Antibody Fv design against a phage tail assembly protein

The target is a phage tail assembly protein from Pasteurellaceae.

Target sequence: MSNQAVETLKNLRVYTTYQLKHPVDLADGTRLTEINLRRLKGKDLGDFEEKRLDSKHEYQMVKFFVNRLSNLTFEDIDELDGIDINGLTVLIVDLLLEGKPKASES

Starting Fv, numbered sequentially along each chain: VH: QVQLVQSGAEVKKPGASVKVSCKASGYTFGFYFIHWVRQAPGQGLEWMGYIFLNLGYAKYNEKFRGKATMTSDTSASTAYMELSSLRSDDTAVYYCARLALLSLALEYWGQGTTVTVSS VL: DIVMTQSPSTLSASVGDRVTITCKASQDIRSYLAWYQQKPGKAPKLLISDASKLQSGVPSRFSGSGSGTEFTLTISSLQPDDFATYFCQQVKYSQPTFGQGTKLEIK

In silico complex, binder last:
Amino acid sequence: MSNQAVETLKNLRVYTTYQLKHPVDLADGTRLTEINLRRLKGKDLGDFEEKRLDSKHEYQMVKFFVNRLSNLTFEDIDELDGIDINGLTVLIVDLLLEGKPKASES
Amino acid sequence: QVQLVQSGAEVKKPGASVKVSCKASGYTFGFYFIHWVRQAPGQGLEWMGYIFLNLGYAKYNEKFRGKATMTSDTSASTAYMELSSLRSDDTAVYYCARLALLSLALEYWGQGTTVTVSS
Amino acid sequence: DIVMTQSPSTLSASVGDRVTITCKASQDIRSYLAWYQQKPGKAPKLLISDASKLQSGVPSRFSGSGSGTEFTLTISSLQPDDFATYFCQQVKYSQPTFGQGTKLEIK
Repeated sequence: MSNQAVETLKNLRVYTTYQLKHPVDLADGTRLTEINLRRLKGKDLGDFEEKRLDSKHEYQMVKFFVNRLSNLTFEDIDELDGIDINGLTVLIVDLLLEGKPKASES
Repeated sequence: QVQLVQSGAEVKKPGASVKVSCKASGYTFGFYFIHWVRQAPGQGLEWMGYIFLNLGYAKYNEKFRGKATMTSDTSASTAYMELSSLRSDDTAVYYCARLALLSLALEYWGQGTTVTVSS
Repeated sequence: DIVMTQSPSTLSASVGDRVTITCKASQDIRSYLAWYQQKPGKAPKLLISDASKLQSGVPSRFSGSGSGTEFTLTISSLQPDDFATYFCQQVKYSQPTFGQGTKLEIK
């Protein structure tokens, strides 16, 4: 499989990209400037529901979805600037509120 | 406990504008998505949009774009909604409510602000 | 838009009755549904989230059930405090939308 075909498959998985206001250097030596998020799937919602978080664990919810929809570890997410956590939270809530009905219903 | 306290009732003439406030209190850190919901006399609830207090990011029901302008003062933990070019059919109770992030339901509601538009 | 349709629009009942209010969604919303109670002159109060999760402080005589497109709110033994208007809301798909309401009146 060519490098171009691999990049094309990666790009097909990206639904939206968040540009960091404050880039960070990750533990693996990479410099993170953007976070690529894939689309939310039914399994992601089901797995989240099984965690049984209560209302005081709102940051844990944000970490769950950022970790699930991107390639960032929980530790990577904890290193992000607060402004960027807030920006990601808007994207996640928009994904949750603006989701479409199941494809089989169209 | 989160409390949402709204500004008092307003009586306005057609063509005027009004700015309703919604102050959040009793919180420390949190993600405050403040939704605005209107209820015309004798009618049901209608979603108008939300503002994320933490960033001032607003998202509108397109029906109310141009009529409603949502702003915030993050340092005062306060959301605002301005209604412009008021008409008699803008007469309603306007509620603010905080989204419960985990359920996406509106868990905490302000007491409502009655806006009456009469000539 | 997902249209939420409640039935009945008005329900007359007596203290002690078991009452059921139905909410239908125009599309499958899984379990992303909330129920609210509103008394005259008051803000709505969240009763149930996620179709069946009773909110803290809500009496156990209230229950919710359903998934997909059909949902019910049940009050097992009606109390004087329960005469109010009830709204369902789909909370996720498209923009949030409310049912038109069910007014529960004393017979």

All structures and effects of sequence changes described here are computed predictions, not measurements.

Step 1 puts methionine in place of heavy Leu104 and arginine in place of light Lys92. The leucine rests on target Leu96 and Leu97, while the lysine touches target Leu45 and hydrogen-bonds to the Leu96 backbone. Predicted affinity increases, and both replacements are kept. Methionine retains the leucine's partners, and arginine only grazes target Leu96 and Lys102, so the contacts do not explain the gain.

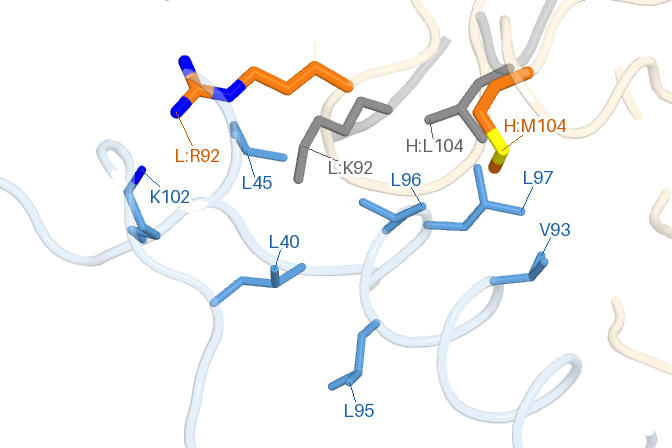
Light Lys92 to arginine and heavy Leu104 to methionine near target Leu45, Leu96 and Leu97, with old side chains gray, new ones orange and target residues blue. Throughout, dashed lines are the polar contacts of just the one model drawn; the text follows the consensus of the predictions, so the two can differ.

Step 2 tries lysine in place of light Tyr32, which lies against target Leu45 and hydrogen-bonds to Glu49. This comes out ahead in the prediction and is carried forward. The lysine has no stable partner, and heavy Tyr57 and light Arg30 lose their bonds to target Asp94 and Glu49, respectively. However, light Arg92 gains a backbone hydrogen bond with target Glu98, heavy Leu102 reaches target Glu58, and heavy Met104 reaches target Val93. Removing the ring may let neighboring loops settle better.

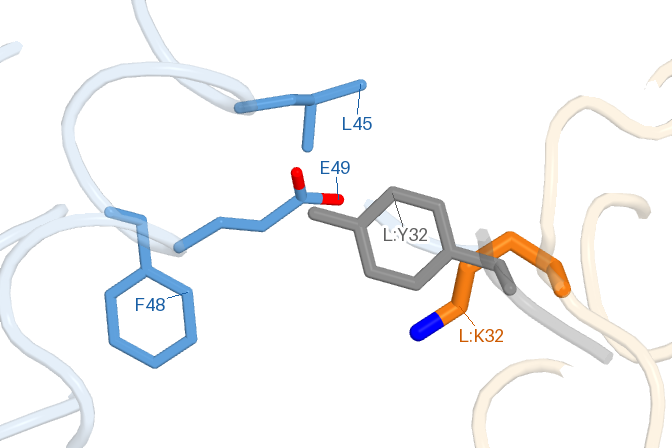
Light Tyr32 to lysine, with target Leu45, Phe48 and Glu49.

Step 3 combines arginine in place of heavy Gly30, which just brushes target Glu58, with isoleucine in place of heavy Leu101, which sits against target Glu58 and Met61. The prediction is essentially level, so neither is kept. Arginine reaches target Tyr59 and isoleucine adds target Val93, showing that extra contacts need not improve a design.

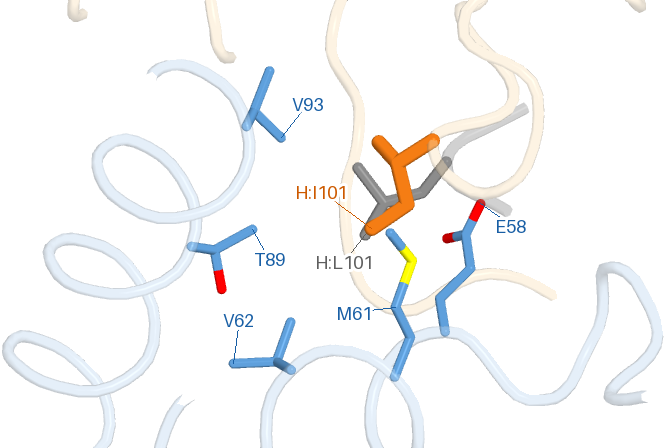
Heavy Leu101 to isoleucine, with target Glu58, Met61 and Val93.

Step 4 uses isoleucine in place of heavy Leu55 and lysine in place of heavy Arg98. The leucine touches target Ile83 and Asn86, and the arginine forms a salt bridge with target Glu58. Predicted affinity holds steady, and the best design so far stands. Isoleucine retains Asn86 and lysine preserves the salt bridge, so the relevant chemistry probably survives.

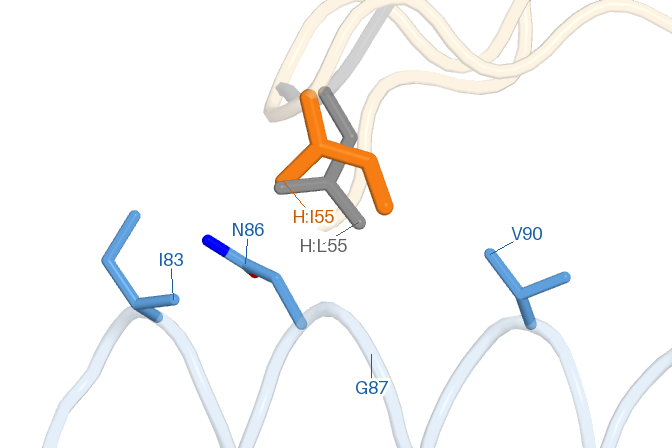
Heavy Leu55 to isoleucine, with target Ile83, Asn86 and Val90.

Step 5 puts tyrosine in place of heavy Leu101, the CDR-H3 residue against target Glu58 and Met61. Predicted affinity decreases sharply, and leucine stays. The ring keeps Met61 but trades Glu58 for target Val62, Thr89 and Val93, while neighboring heavy Leu102 loses target Leu53, Ser55 and Glu58. A bulky ring between the target's helices probably pushes the loop out of position.

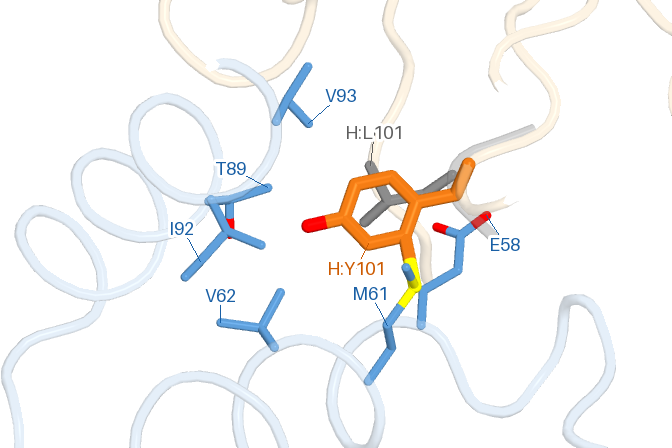
Heavy Leu101 to tyrosine, with target Met61, Val62, Thr89 and Val93.

Step 6 tries valine in place of light Ile29, which has no lasting contact with the target. The prediction hardly moves, and isoleucine remains. Valine makes no lasting contact either, so this small trim presumably matters little to the interface.

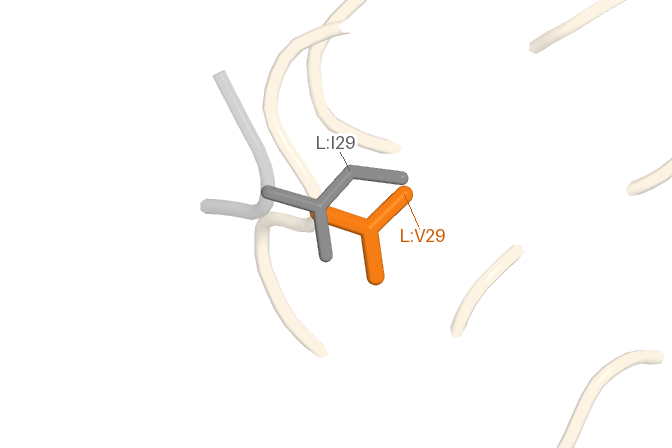
Light Ile29 to valine, with no target residue close enough to draw.

Step 7 brings asparagine in place of heavy Ala100 and leucine in place of light Ser94. The alanine grazes target Glu58, and the serine shares a backbone hydrogen bond with target Glu98. The pair comes out behind in the prediction and is dropped. Asparagine only skims target Ser55 and Glu58, while leucine keeps the backbone bond and adds target Leu97. Heavy Met104 loses target Val93, which may contribute, but neither replacement can be singled out.

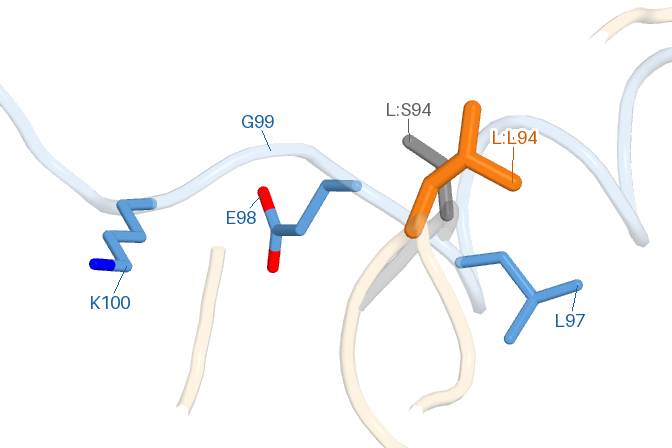
Light Ser94 to leucine, with target Leu97, Glu98, Gly99 and Lys100.

Step 8 pairs isoleucine in place of heavy Leu55, beside target Ile83 and Asn86, with tyrosine in place of light Arg92. That arginine now holds target Glu98 through packing, a salt bridge and a backbone hydrogen bond. Predicted affinity decreases, so both are discarded. Isoleucine touches target Asn86 and Val90, tyrosine lies against target Leu45, and light Tyr93 also loses Glu98. Since the isoleucine appears tolerated in step 4, losing the hold on Glu98 is the likelier cause.

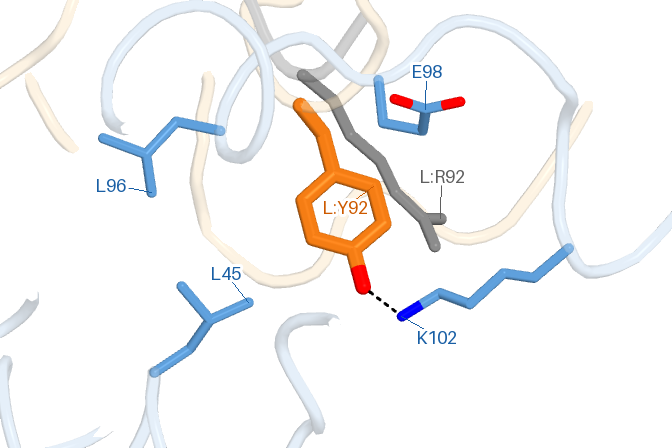
Light Arg92 to tyrosine, with target Leu45, Leu96 and Glu98.

Step 9 puts asparagine in place of heavy Leu55 and tryptophan in place of light Val91. The leucine contacts target Ile83 and Asn86, while the valine barely reaches target Leu97. The result is about even in the prediction, and neither is adopted. Asparagine lightly touches target Asn86, Gly87 and Val90, and tryptophan still only brushes Leu97. Both positions seem permissive, although opposing effects could cancel.

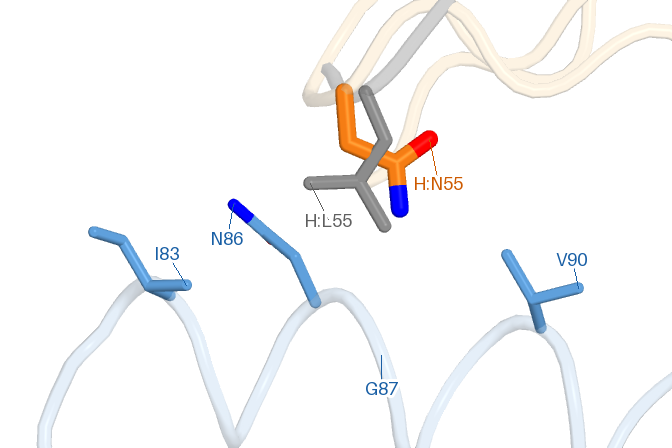
Heavy Leu55 to asparagine, with target Asn86, Gly87 and Val90.

Step 10 combines isoleucine in place of heavy Leu55, next to target Ile83 and Asn86, with leucine in place of light Ser94, the backbone partner of target Glu98. This comes out behind the best design so far in the prediction and is set aside. Isoleucine keeps only Asn86, while leucine retains the backbone bond and adds target Leu97. Taken with step 7, this casts suspicion on light Leu94 in this setting, though the contacts offer no clear reason.

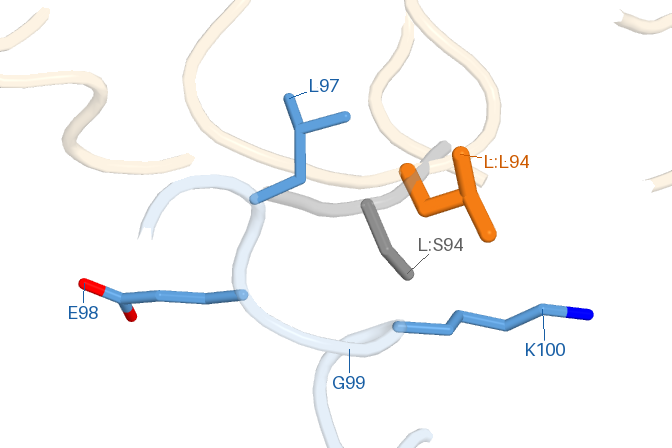
Light Ser94 to leucine, beside target Leu97 through Lys100.

Step 11 tries tyrosine in place of heavy Phe33, whose ring lies across target Thr89, Val90 and Val93. Predicted affinity increases, making this the best design so far. Tyrosine keeps only Val93, so the contacts do not account for the gain. Its hydroxyl may suit a partly exposed position, but that is a guess.

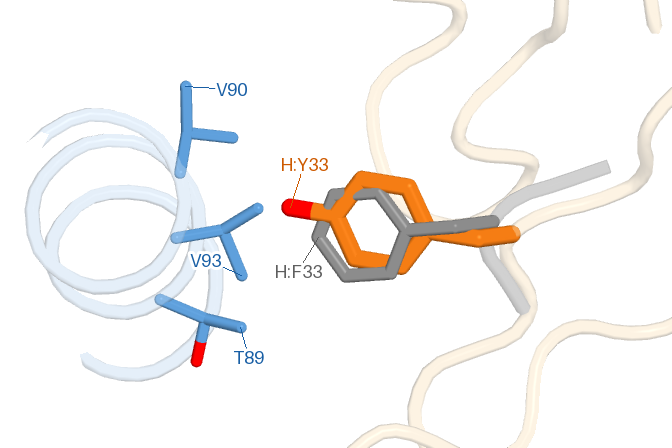
Heavy Phe33 to tyrosine, with target Thr89, Val90 and Val93.

Step 12 restores lysine in place of light Arg92, which has a salt bridge and a backbone hydrogen bond with target Glu98. Predicted affinity is about unchanged, and arginine stays. Lysine makes both interactions and also rests against Glu98, suggesting that either long, positive side chain serves here.

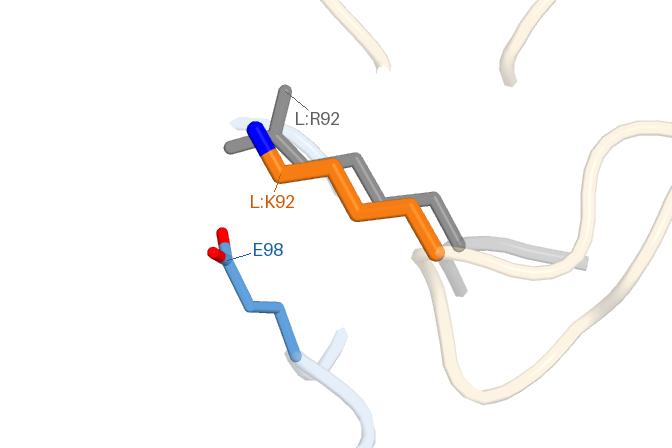
Light Arg92 to lysine, with target Glu98.

Step 13 puts valine in place of heavy Leu102 and leucine in place of light Ser94. Heavy Leu102 touches target Phe48, Leu53, Ser55, Glu58 and Met61, while the serine bonds to the target Glu98 backbone. The pair comes out ahead in the prediction, and both are kept. Valine retains every partner except Phe48. Light Leu94 now nestles against target Leu97, and its backbone hydrogen-bonds to Leu97 and Lys100. Light Arg30 regains its salt bridge with target Glu49, though heavy Met104 loses target Val93 and Leu96. The smaller valine, or the heavy Tyr33 acquired earlier, may allow a fit that accommodates Leu94, but the contributions cannot be separated.

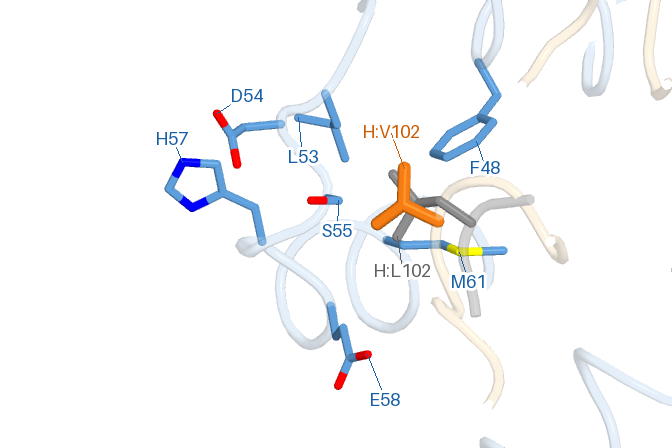
Heavy Leu102 to valine, with target Phe48, Leu53, Ser55, Glu58 and Met61.

Step 14 uses asparagine in place of light Ser31, which has no regular partner on the target. The two versions roughly tie in the prediction, so serine is retained. Asparagine only brushes target Glu49, probably too lightly to matter.

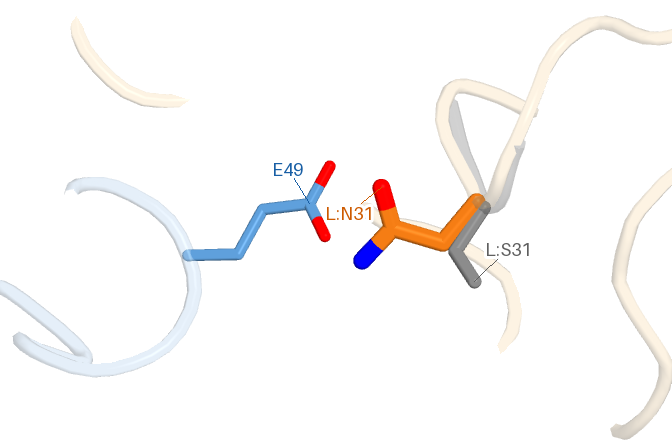
Light Ser31 to asparagine, with target Glu49.

Step 15 combines arginine in place of heavy Gly30, which grazes target Glu58, with phenylalanine in place of heavy Leu101. The leucine sits against target Glu58 and Met61, with its backbone hydrogen-bonded to Glu58. The design comes out far behind in the prediction and is dropped. Arginine contacts target Tyr59 and bonds to Glu58 through its backbone. Phenylalanine leaves Glu58 to lie against target Met61, Val62, Thr89 and Val93, and heavy Val102 loses target Ser55. The resemblance to step 5, together with the apparent tolerance of arginine in step 3, points to the ring as the likely cause.

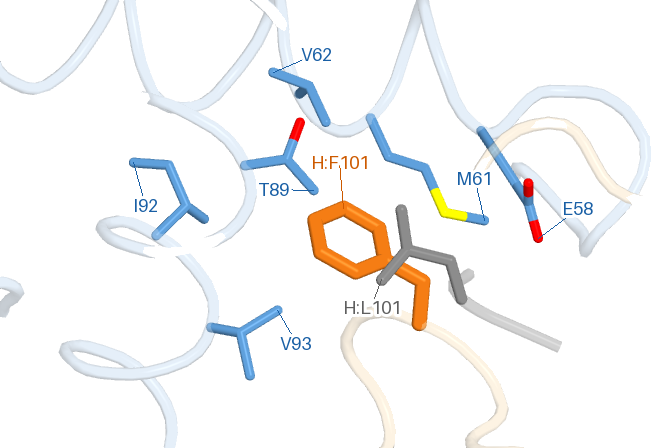
Heavy Leu101 to phenylalanine, with target Met61, Val62, Thr89 and Val93.

The overall best design comes from step 13 and is far ahead of the start in the prediction, with a confidently modelled interface. It carries heavy Tyr33, Val102 and Met104 and light Lys32, Arg92 and Leu94.

Final sequence: VH: QVQLVQSGAEVKKPGASVKVSCKASGYTFGFYYIHWVRQAPGQGLEWMGYIFLNLGYAKYNEKFRGKATMTSDTSASTAYMELSSLRSDDTAVYYCARLALVSMALEYWGQGTTVTVSS VL: DIVMTQSPSTLSASVGDRVTITCKASQDIRSKLAWYQQKPGKAPKLLISDASKLQSGVPSRFSGSGSGTEFTLTISSLQPDDFATYFCQQVRYLQPTFGQGTKLEIK

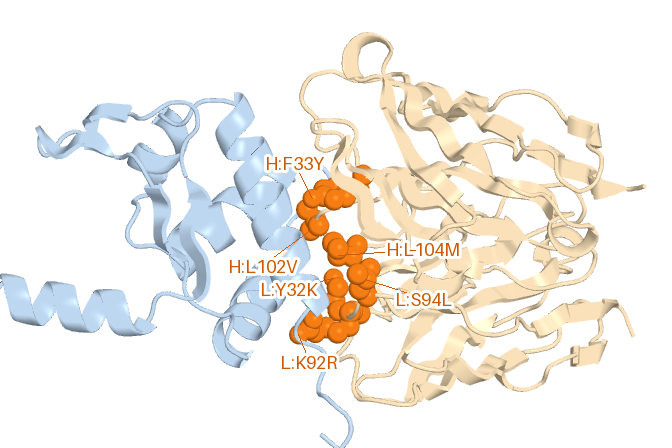
The whole final complex, with the target pale blue, the binder pale orange and side chains that differ from the start as orange spheres.

The predictions favor aromatic side chains at heavy 31, 33, 52 and 57, covering the target's helical surface around Val62, Thr89, Val90 and Val93, with tyrosine preferred over phenylalanine at 33. They favor nonaromatic hydrophobic residues at heavy 101 and 102 against target Glu58 and Met61, and at heavy 104 against target Leu97. Positive residues meet the target's acids: heavy Arg98 pairs with Glu58, heavy Lys59 with Glu98 and light Arg30 with Glu49. Light 92 to 94 hold the target stretch from Leu96 to Pro101 through packing and hydrogen bonds, with arginine or lysine acceptable at 92.

Above all, the predictions argue against an aromatic ring at heavy 101. They also prefer lysine to tyrosine at light 32 and probably disfavor tyrosine at light 92. Leucine at light 94 calls for caution, since it comes out ahead only alongside heavy Val102 and Tyr33.